The target is a NERD domain-containing protein from Nitrospinaceae.

Target sequence: MMDPWLIAGITLAGGVAMWIVSRKRPLTPEVSVRSLLTQLGGNYVVLSGSILQSEKGMIRIENSVVSPYGVFILNECREVGQVDVQPGKREWQISGMGKNHLIYNPLWQTKKVIQELENRVGDFPFIPLVVFTRARLTGARDYNVVEGGNMIAAIKSYTDPILTEDHQKKIMGILG

Starting minibinder sequence: SELERALERVNEAIDEVEEAEEAVDALGLGPSPTYKLAWPLIVRKNKLRRARDAIEEAIRRQQ

Co-folded model of the target and the binder:
């Protein structure tokens, strides 16, 4: 059975993005993962809205990036505030302006999506990348957890080609 | 049973590979070198998970 937390996290991220688009009135342009991904070119292929069938239901990936350096699986987190990054803990605290709440570890969410992908499509070099577009990160450093302004640099920091052109075409066909 | 013992050994092997992945992460080499070193471990772990799944299925068929 697919992990309910994985389904809930993916569904919530998609629902928040749709709600934002439907409101039509952001007073300023909002930075989103999809908009930031337009800065990529060259060897990077951006895939949006991927849907795959698995034995435990559907796998939905809002954004991924295929490259010679790996396949980035992006998890956009739109929480506002300061995030206490704790990679080894089930929940992370988000604080700001006198309010505190907890979120389920989004890195674990993304790694579970990747495990489902690996079960479905085999051993591709999937790289999780959690992107907070509206928050400041505190706590532990993790290469796979970044603020929106650092997302492109984080993707480009992977420089070792480990995925052949044929394998890139294969995964683009599966995710596209 | 013998299948249950095999399952335990496979789970222990998965745990050992995960510990190796953590050790590679702890080297602080940066994202590209870390991932390059970790990739063979990730592949090994996935093969072990598929073996685990096969053993679990075999156990279910005997019940």
């Amino acid at each position: 059975m697919m992990d309910p937390w994985l389904i809930a996290g993916i569904t919530l991220a998609g629902g928040v993005a749709m709600w934002i688009v439907s409101r039509k009135r952001p007073l300023t342009p909002e930075v989103s993962v999809r908009s930031l991904l337009t800065q990529l070119g060259g060897n990077y292929v951006v895939l949006s809205g991927s849907i795959l069938q698995s034995e435990k239901g559907m796998i939905r990936i809002e954004n991924s990036v295929v490259s010679p350096y790996g396949v980035f699986i992006l998890n956009e987190c739109r929480e506002v505030g300061q995030v206490d990054v704790q990679p080894g803990k089930r929940e992370w605290q988000i604080s700001g302006m006198g309010k505190n709440h907890l979120i389920y570890n989004p890195l674990w969410q993304t790694k579970k999506v990747i495990q489902e992908l690996e079960n479905r499509v085999g051993d591709f070099p999937f790289i999780p990348l959690v992107v907070f577009t509206r928050a400041r990160l505190t706590g532990a450093r993790d290469y796979n957890v970044v603020e929106g302004g650092n997302m492109i640099a984080a993707i480009k920091s992977y420089t070792d080609p480990i995925l052949t052109e044929d394998h890139q075409k294969k995964i683009m066909g599966i995710l596209g | 049973s013998e299948l249950e013992r095999a399952l335990e050994r496979v789970n222990e092997a998965i745990d050992e590979v995960e510990e190796a992945e953590e050790a590679v992460d702890a080297l602080g080499l940066g994202p590209s070198p870390t991932y390059k070193l970790a990739w063979p471990l990730i592949v090994r772990k996935n093969k072990l998970r598929r073996a685990r799944d096969a053993i679990e299925e075999a156990i279910r068929r005997q019940q």

Every structure here is predicted, and every binding outcome is computed from those structures rather than measured.

## Step 1: Positions 30 and 46

We mutate glycine 30 to valine and asparagine 46 to leucine on the binder, and predicted affinity decreases relative to the starting design, our baseline. Gly30, in a loop, hydrogen-bonds through its backbone to the target's Tyr143, while Asn46, on the second helix, hydrogen-bonds to the target's Glu118 and Asp123. The variant has no reliable pose. Valine restricts the backbone and leucine cannot hydrogen-bond to acids, so either could be responsible. We keep neither.

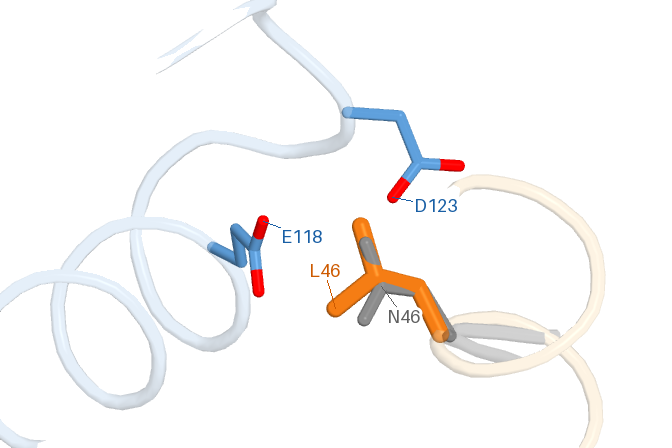
Asparagine 46 to leucine, overlaid on the baseline pose near Glu118 and Asp123, with the old side chain gray, the new one orange and target residues blue. These views use one predicted model apiece and draw its polar contacts as dashes; a bond that most other predictions lack is treated as absent in the text.

## Step 2: Position 32

The serine 32 to glutamate variant, set against the baseline, is predicted to bind about equally well. Both residues rest against the target's Tyr158 and hydrogen-bond to the backbone of Thr159 and Asp160. Glutamate trades serine's side-chain bond to Asp160 for one to Thr159, and brings its negative charge near Asp160. The binder's Tyr35 and Val43 also lose some contacts. Gains and losses may cancel, and serine stays.

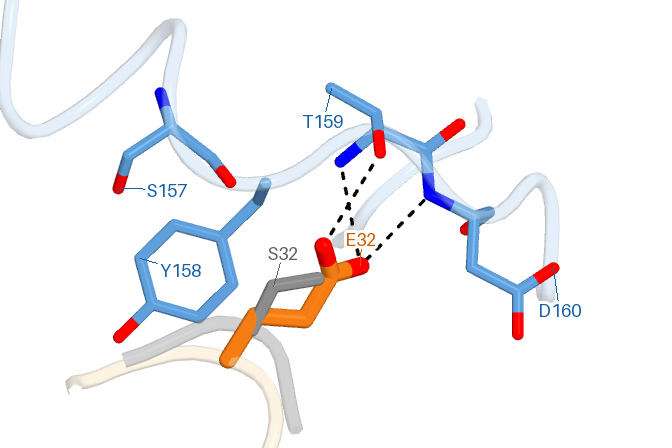
Serine 32 to glutamate, with target residues Ser157, Tyr158, Thr159 and Asp160.

## Step 3: Position 39

Once we change tryptophan 39 to phenylalanine, the modelled interaction strengthens. Tryptophan, on the second helix, lies against the target's Asp123, Phe124 and Pro125. Phenylalanine keeps Phe124 and Pro125. The contacts alone don't explain the gain, though a smaller ring may sit more comfortably on this nonpolar patch. Phe39 joins the baseline.

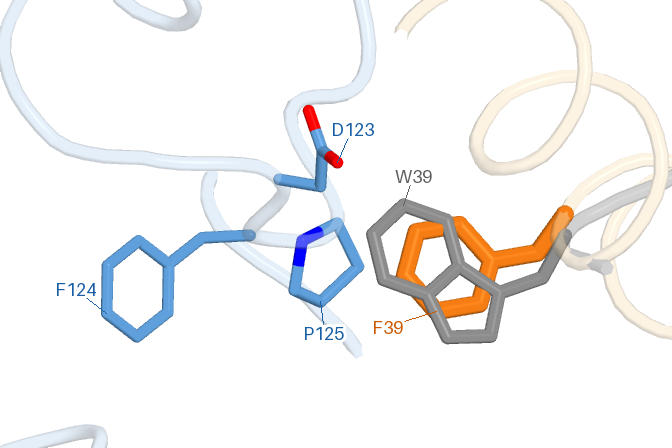
Tryptophan 39 to phenylalanine, with target residues Asp123, Phe124 and Pro125.

## Step 4: Position 47

We mutate lysine 47 to leucine, and predicted affinity falls far below the baseline. This second-helix lysine only grazes the target's Asp123, yet without it no convincing pose emerges. So faint a contact doesn't explain the drop; perhaps positive charge near an acidic surface matters even at a distance. Lysine stays.

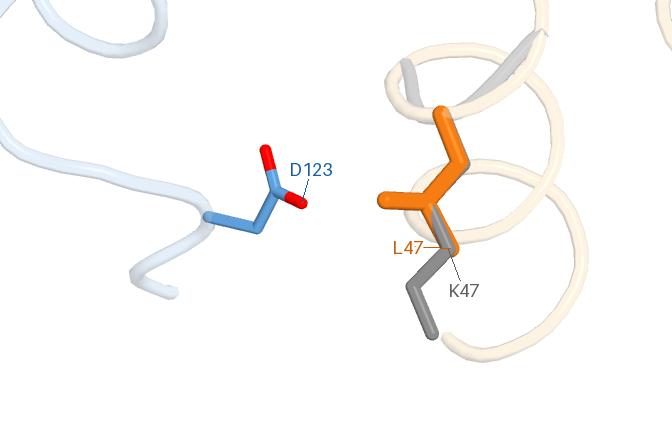
Lysine 47 to leucine, overlaid on the baseline pose near the target's Asp123.

## Step 5: Position 36

The lysine 36 to asparagine variant is predicted to be a much weaker binder than the baseline. The binder's lysine lies along the target's Asp160, and with asparagine the complex cannot be placed with confidence. A shorter, neutral side chain probably lacks the reach and charge that suit this acid. We keep lysine.

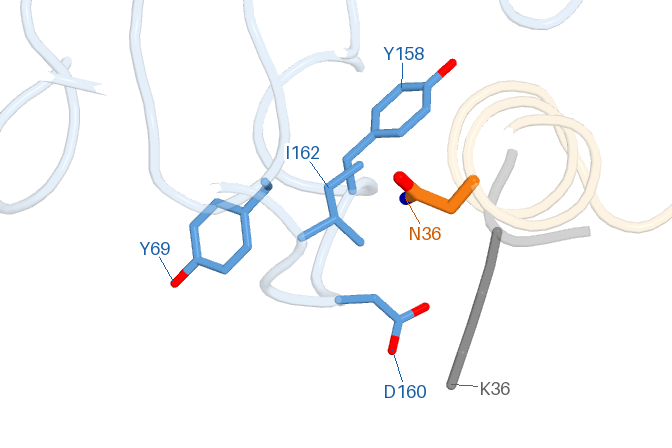
Lysine 36 to asparagine, overlaid on the baseline pose near target residues Tyr69, Tyr158, Asp160 and Ile162.

## Step 6: Position 31

Once we change proline 31 to isoleucine, the computed interaction weakens sharply. Proline begins the binder's second helix and nestles against the target's Tyr143 and Tyr158, whereas the variant's pose is uncertain. Isoleucine is also nonpolar, so proline's contribution is probably its shape: a rigid ring that suits both aromatic faces and the start of a helix. Proline stays.

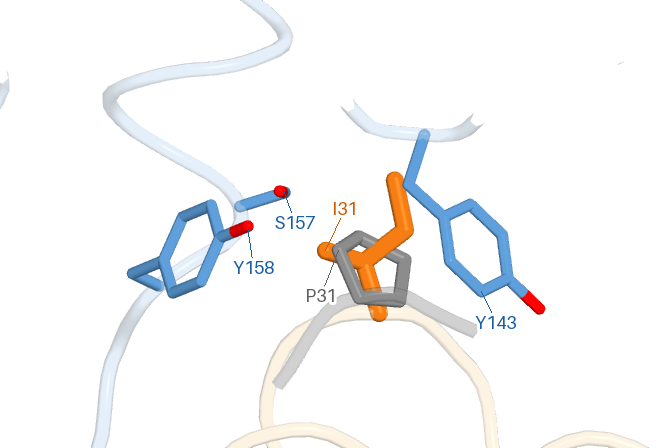
Proline 31 to isoleucine, with target residues Tyr143, Ser157 and Tyr158.

## Step 7: Positions 16 and 42

We mutate glutamate 16 to alanine and isoleucine 42 to arginine, and predicted affinity increases over the baseline. Position 16, on the first helix, has no lasting contact with the target before or after. On the second helix, isoleucine only brushes the target's Glu118, while arginine forms a salt bridge with it. That bridge is a plausible explanation, but the mutations arrive together and we cannot separate their effects. Both enter the baseline.

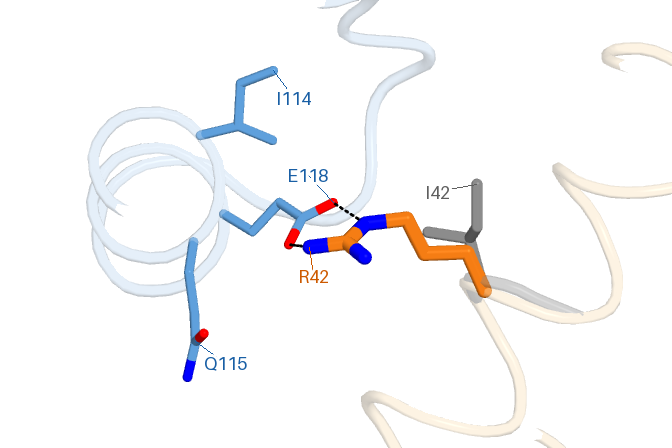
Isoleucine 42 to arginine, with target residues Ile114, Gln115 and Glu118.

## Step 8: Position 39

The phenylalanine 39 to histidine variant is expected to bind far more weakly than the baseline. In the current model, phenylalanine covers the target's Asp123, Phe124, Pro125 and Ile162. Histidine retains only Pro125, and the binder's Asn46 stops packing against Asp123. A smaller, more polar ring seems a poor match for this largely nonpolar patch. Phenylalanine stays.

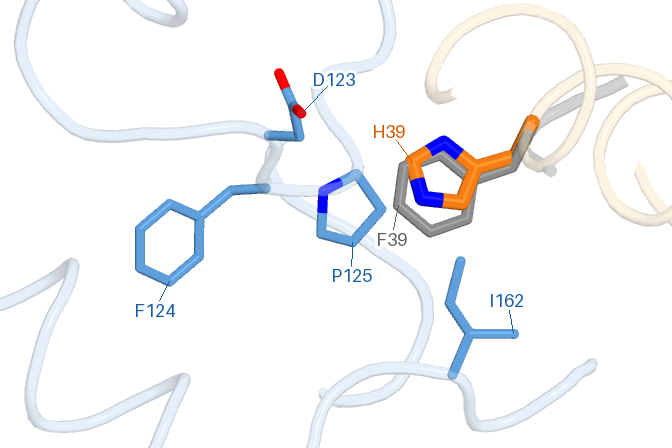
Phenylalanine 39 to histidine, with target residues Asp123, Phe124, Pro125 and Ile162.

## Step 9: Position 46

Once we change asparagine 46 to lysine, the predicted interaction weakens greatly. Lysine replaces asparagine's hydrogen bonds to the target's Glu118 and Asp123 with salt bridges, which sounds attractive. But the binder's Arg50 loses its own bridge to Asp123. With Arg42 and Arg50 already serving these acids, another positive charge may simply compete. We keep asparagine.

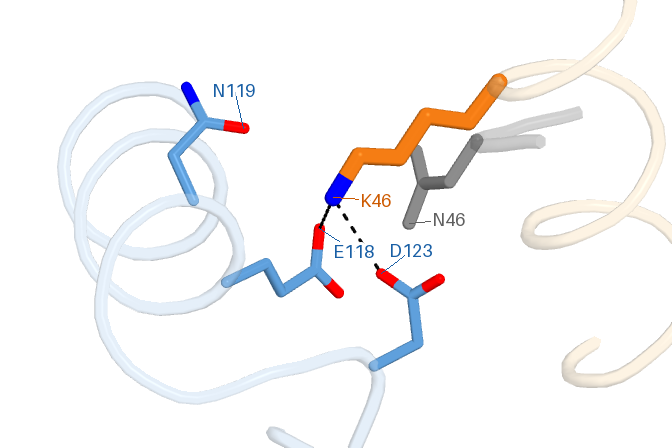
Asparagine 46 to lysine, with target residues Glu118, Asn119 and Asp123.

## Step 10: Position 28

We mutate glycine 28 to alanine, and predicted affinity roughly matches the baseline. This loop position just skims the target's Tyr143 with either residue, so the added methyl group appears to find little to do. Glycine stays.

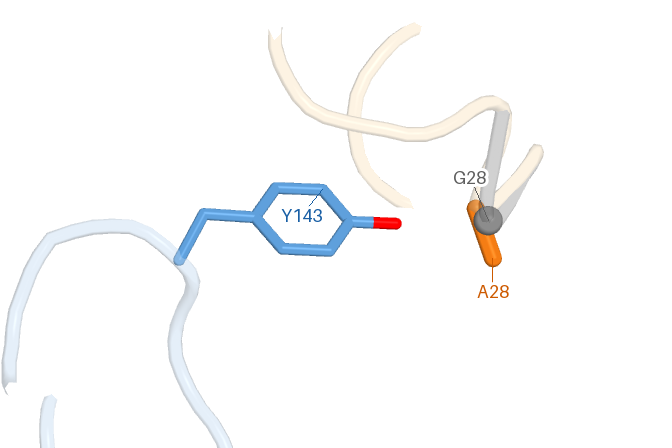
Glycine 28 to alanine, with the target's Tyr143.

## Step 11: Position 43

The valine 43 to asparagine variant is a weaker binder than the baseline in the prediction. Valine, on the second helix, sits against the target's Asp123; asparagine hardly reaches it, and the binder's Asn46 loses its hold on Asp123 too. The binder's Tyr35 and Arg42 gain hydrogen bonds to the target backbone, apparently without making up the loss. Valine may help seat the helix against this aspartate, and we keep it.

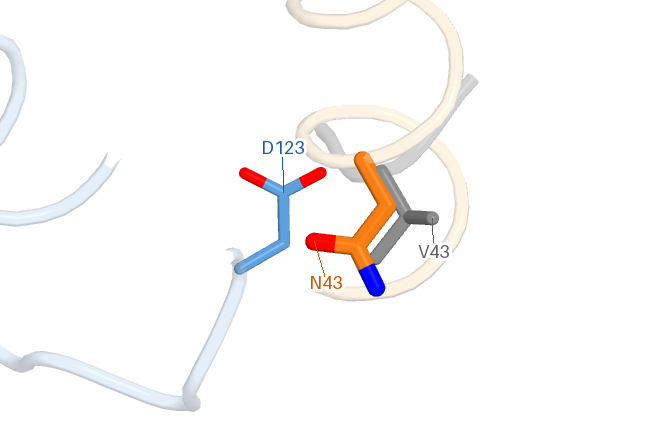
Valine 43 to asparagine, with the target's Asp123.

## Step 12: Position 35

Once we change tyrosine 35 to phenylalanine, the modelled interaction strengthens. Both rings, on the second helix, pack against the target's Pro125, Ile127, Tyr158 and Ile162. Removing the hydroxyl removes a hydrogen bond to the backbone of the target's Phe126, but the binder's Arg42 now bonds to that backbone, and its Lys36 forms a salt bridge with Asp160. Meanwhile, the binder's Ser32 loses its side-chain bond to Asp160, and Asn46 its packing on Asp123. The plain ring may let its neighbours settle better overall. Phe39, Ala16 and Arg42 are now joined by Phe35 in the baseline.

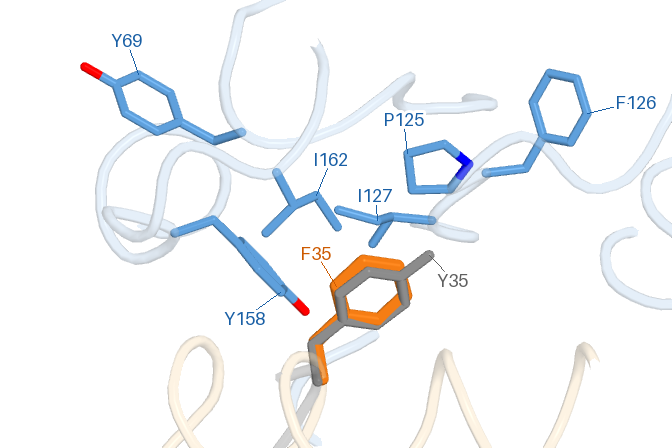
Tyrosine 35 to phenylalanine, with target residues Tyr69, Pro125, Phe126, Ile127, Tyr158 and Ile162.

## Step 13: Position 42

We mutate arginine 42 to tyrosine, and predicted affinity drops steeply from the baseline. Arginine makes a salt bridge with the target's Glu118 and hydrogen-bonds to the backbone of Phe124 and Phe126. Tyrosine still touches and hydrogen-bonds to Glu118, but gives up the charge pairing and the backbone bonds. The binder's Ser32 regains its bond to Asp160, seemingly small compensation. The site appears to suit arginine's charged, branching tip, so arginine stays.

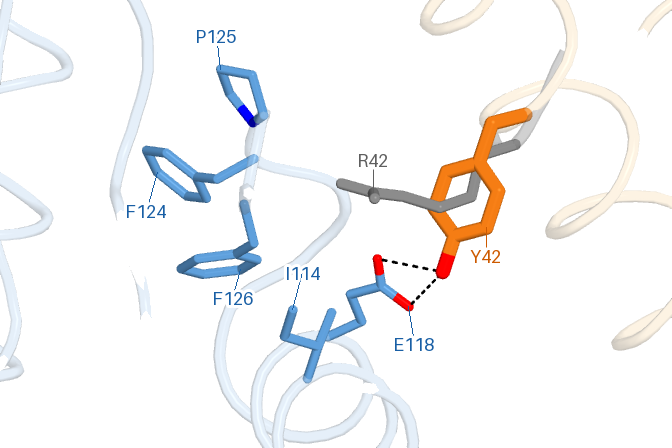
Arginine 42 to tyrosine, with target residues Ile114, Glu118, Phe124, Pro125 and Phe126.

## Step 14: Position 39

The phenylalanine 39 to threonine variant is predicted to be a weaker binder than the baseline. Where the ring covers the target's Asp123, Phe124 and Pro125, threonine makes only glancing contact with Pro125 and Ile162. The binder's Ser32 and Phe35 gain contacts, but its Lys36 loses the bridge to Asp160, and Arg42 the bond to Phe126. Threonine is probably too small to fill this space. We keep phenylalanine.

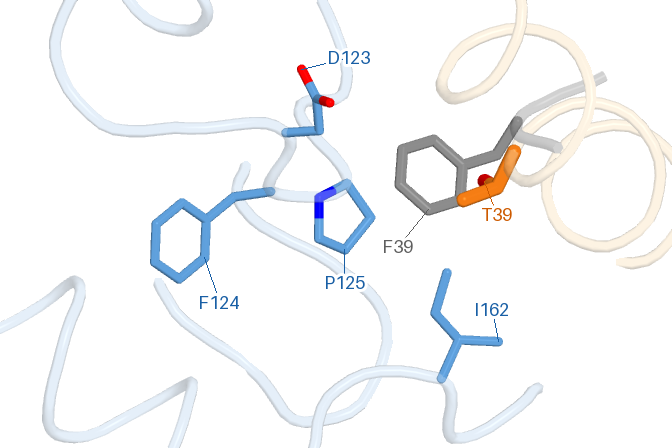
Phenylalanine 39 to threonine, with target residues Asp123, Phe124, Pro125 and Ile162.

## Step 15: Position 28

Once we change glycine 28 to serine, the predicted interaction persists essentially unaltered. Like glycine and alanine, serine only grazes the target's Tyr143. This edge of the interface seems indifferent among these small residues, and glycine stays.

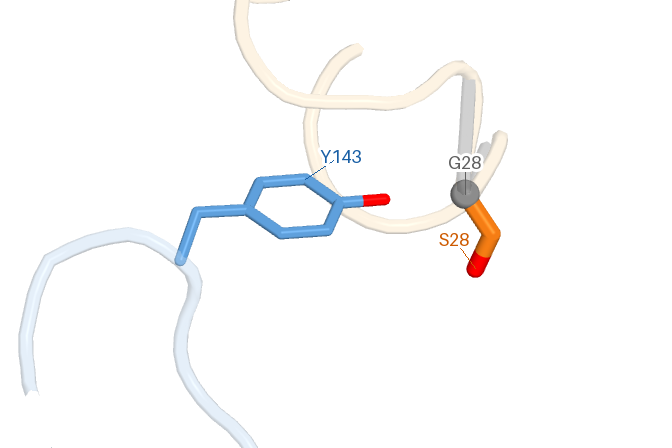
Glycine 28 to serine, with the target's Tyr143.

## Step 16: Positions 30 and 35

We mutate glycine 30 to leucine and phenylalanine 35 to tyrosine, and predicted affinity decreases greatly relative to the baseline. Leucine loses glycine's backbone hydrogen bond to the target's Tyr143 and scarcely touches it. Tyrosine keeps the ring's packing and reclaims the bond to the target's Phe126 backbone, which the binder's Arg42 loses; Ser32 and Asn46 on the binder recover their earlier contacts. Step 12 suggests tyrosine accounts for some of the drop, but leucine's share is unknown. We keep neither.

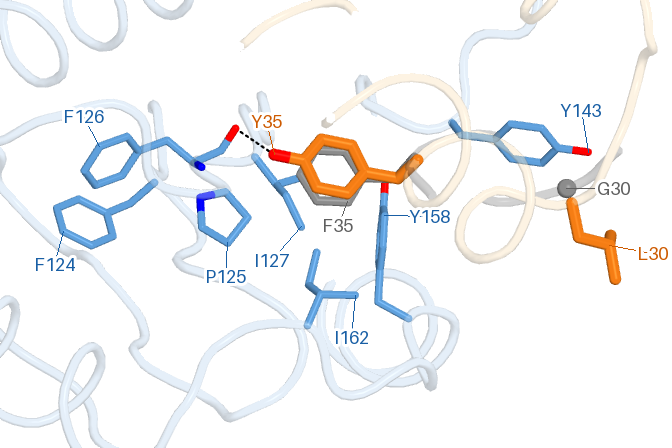
Glycine 30 to leucine and phenylalanine 35 to tyrosine, with target residues Phe124, Pro125, Phe126, Ile127, Tyr143, Tyr158 and Ile162.

## The resulting design

The best design is the baseline from step 12. It carries glutamate 16 to alanine, tyrosine 35 to phenylalanine, tryptophan 39 to phenylalanine and isoleucine 42 to arginine. Its interface is modelled with confidence, and it is predicted to bind far better than the start.

Final sequence: SELERALERVNEAIDAVEEAEEAVDALGLGPSPTFKLAFPLRVRKNKLRRARDAIEEAIRRQQ

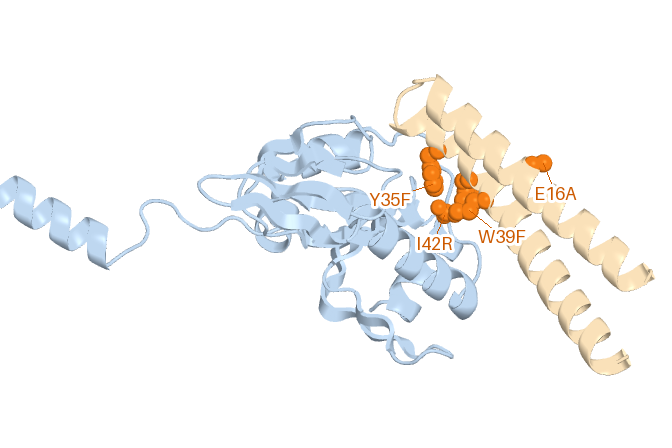
The whole final complex, with the target pale blue, the binder pale orange and side chains that differ from the start shown as orange spheres.

## What this target wants

The predictions favor a helix with a nonpolar centre and polar flanks. At the centre, they favor phenylalanine at binder positions 35 and 39, covering the target's Pro125 and nearby Phe124, Ile127, Tyr158 and Ile162. Tyrosine at 35 fares worse, as do larger, smaller or more polar residues at 39.

At the start of the helix, they favor Pro31 against the target's tyrosines and Lys36 beside its Asp160. Position 32 accepts serine or glutamate, and position 28 any of the small residues tried. Gly30 is prudent to keep, although it is never changed alone.

Facing the target's Glu118 and Asp123, they favor Arg42, a compact Val43, a neutral, hydrogen-bonding Asn46 and Lys47, with the untested Arg50 supplying a salt bridge. The things to avoid, by these predictions, are removing the positive charges at 36, 42 or 47, and crowding in another at 46.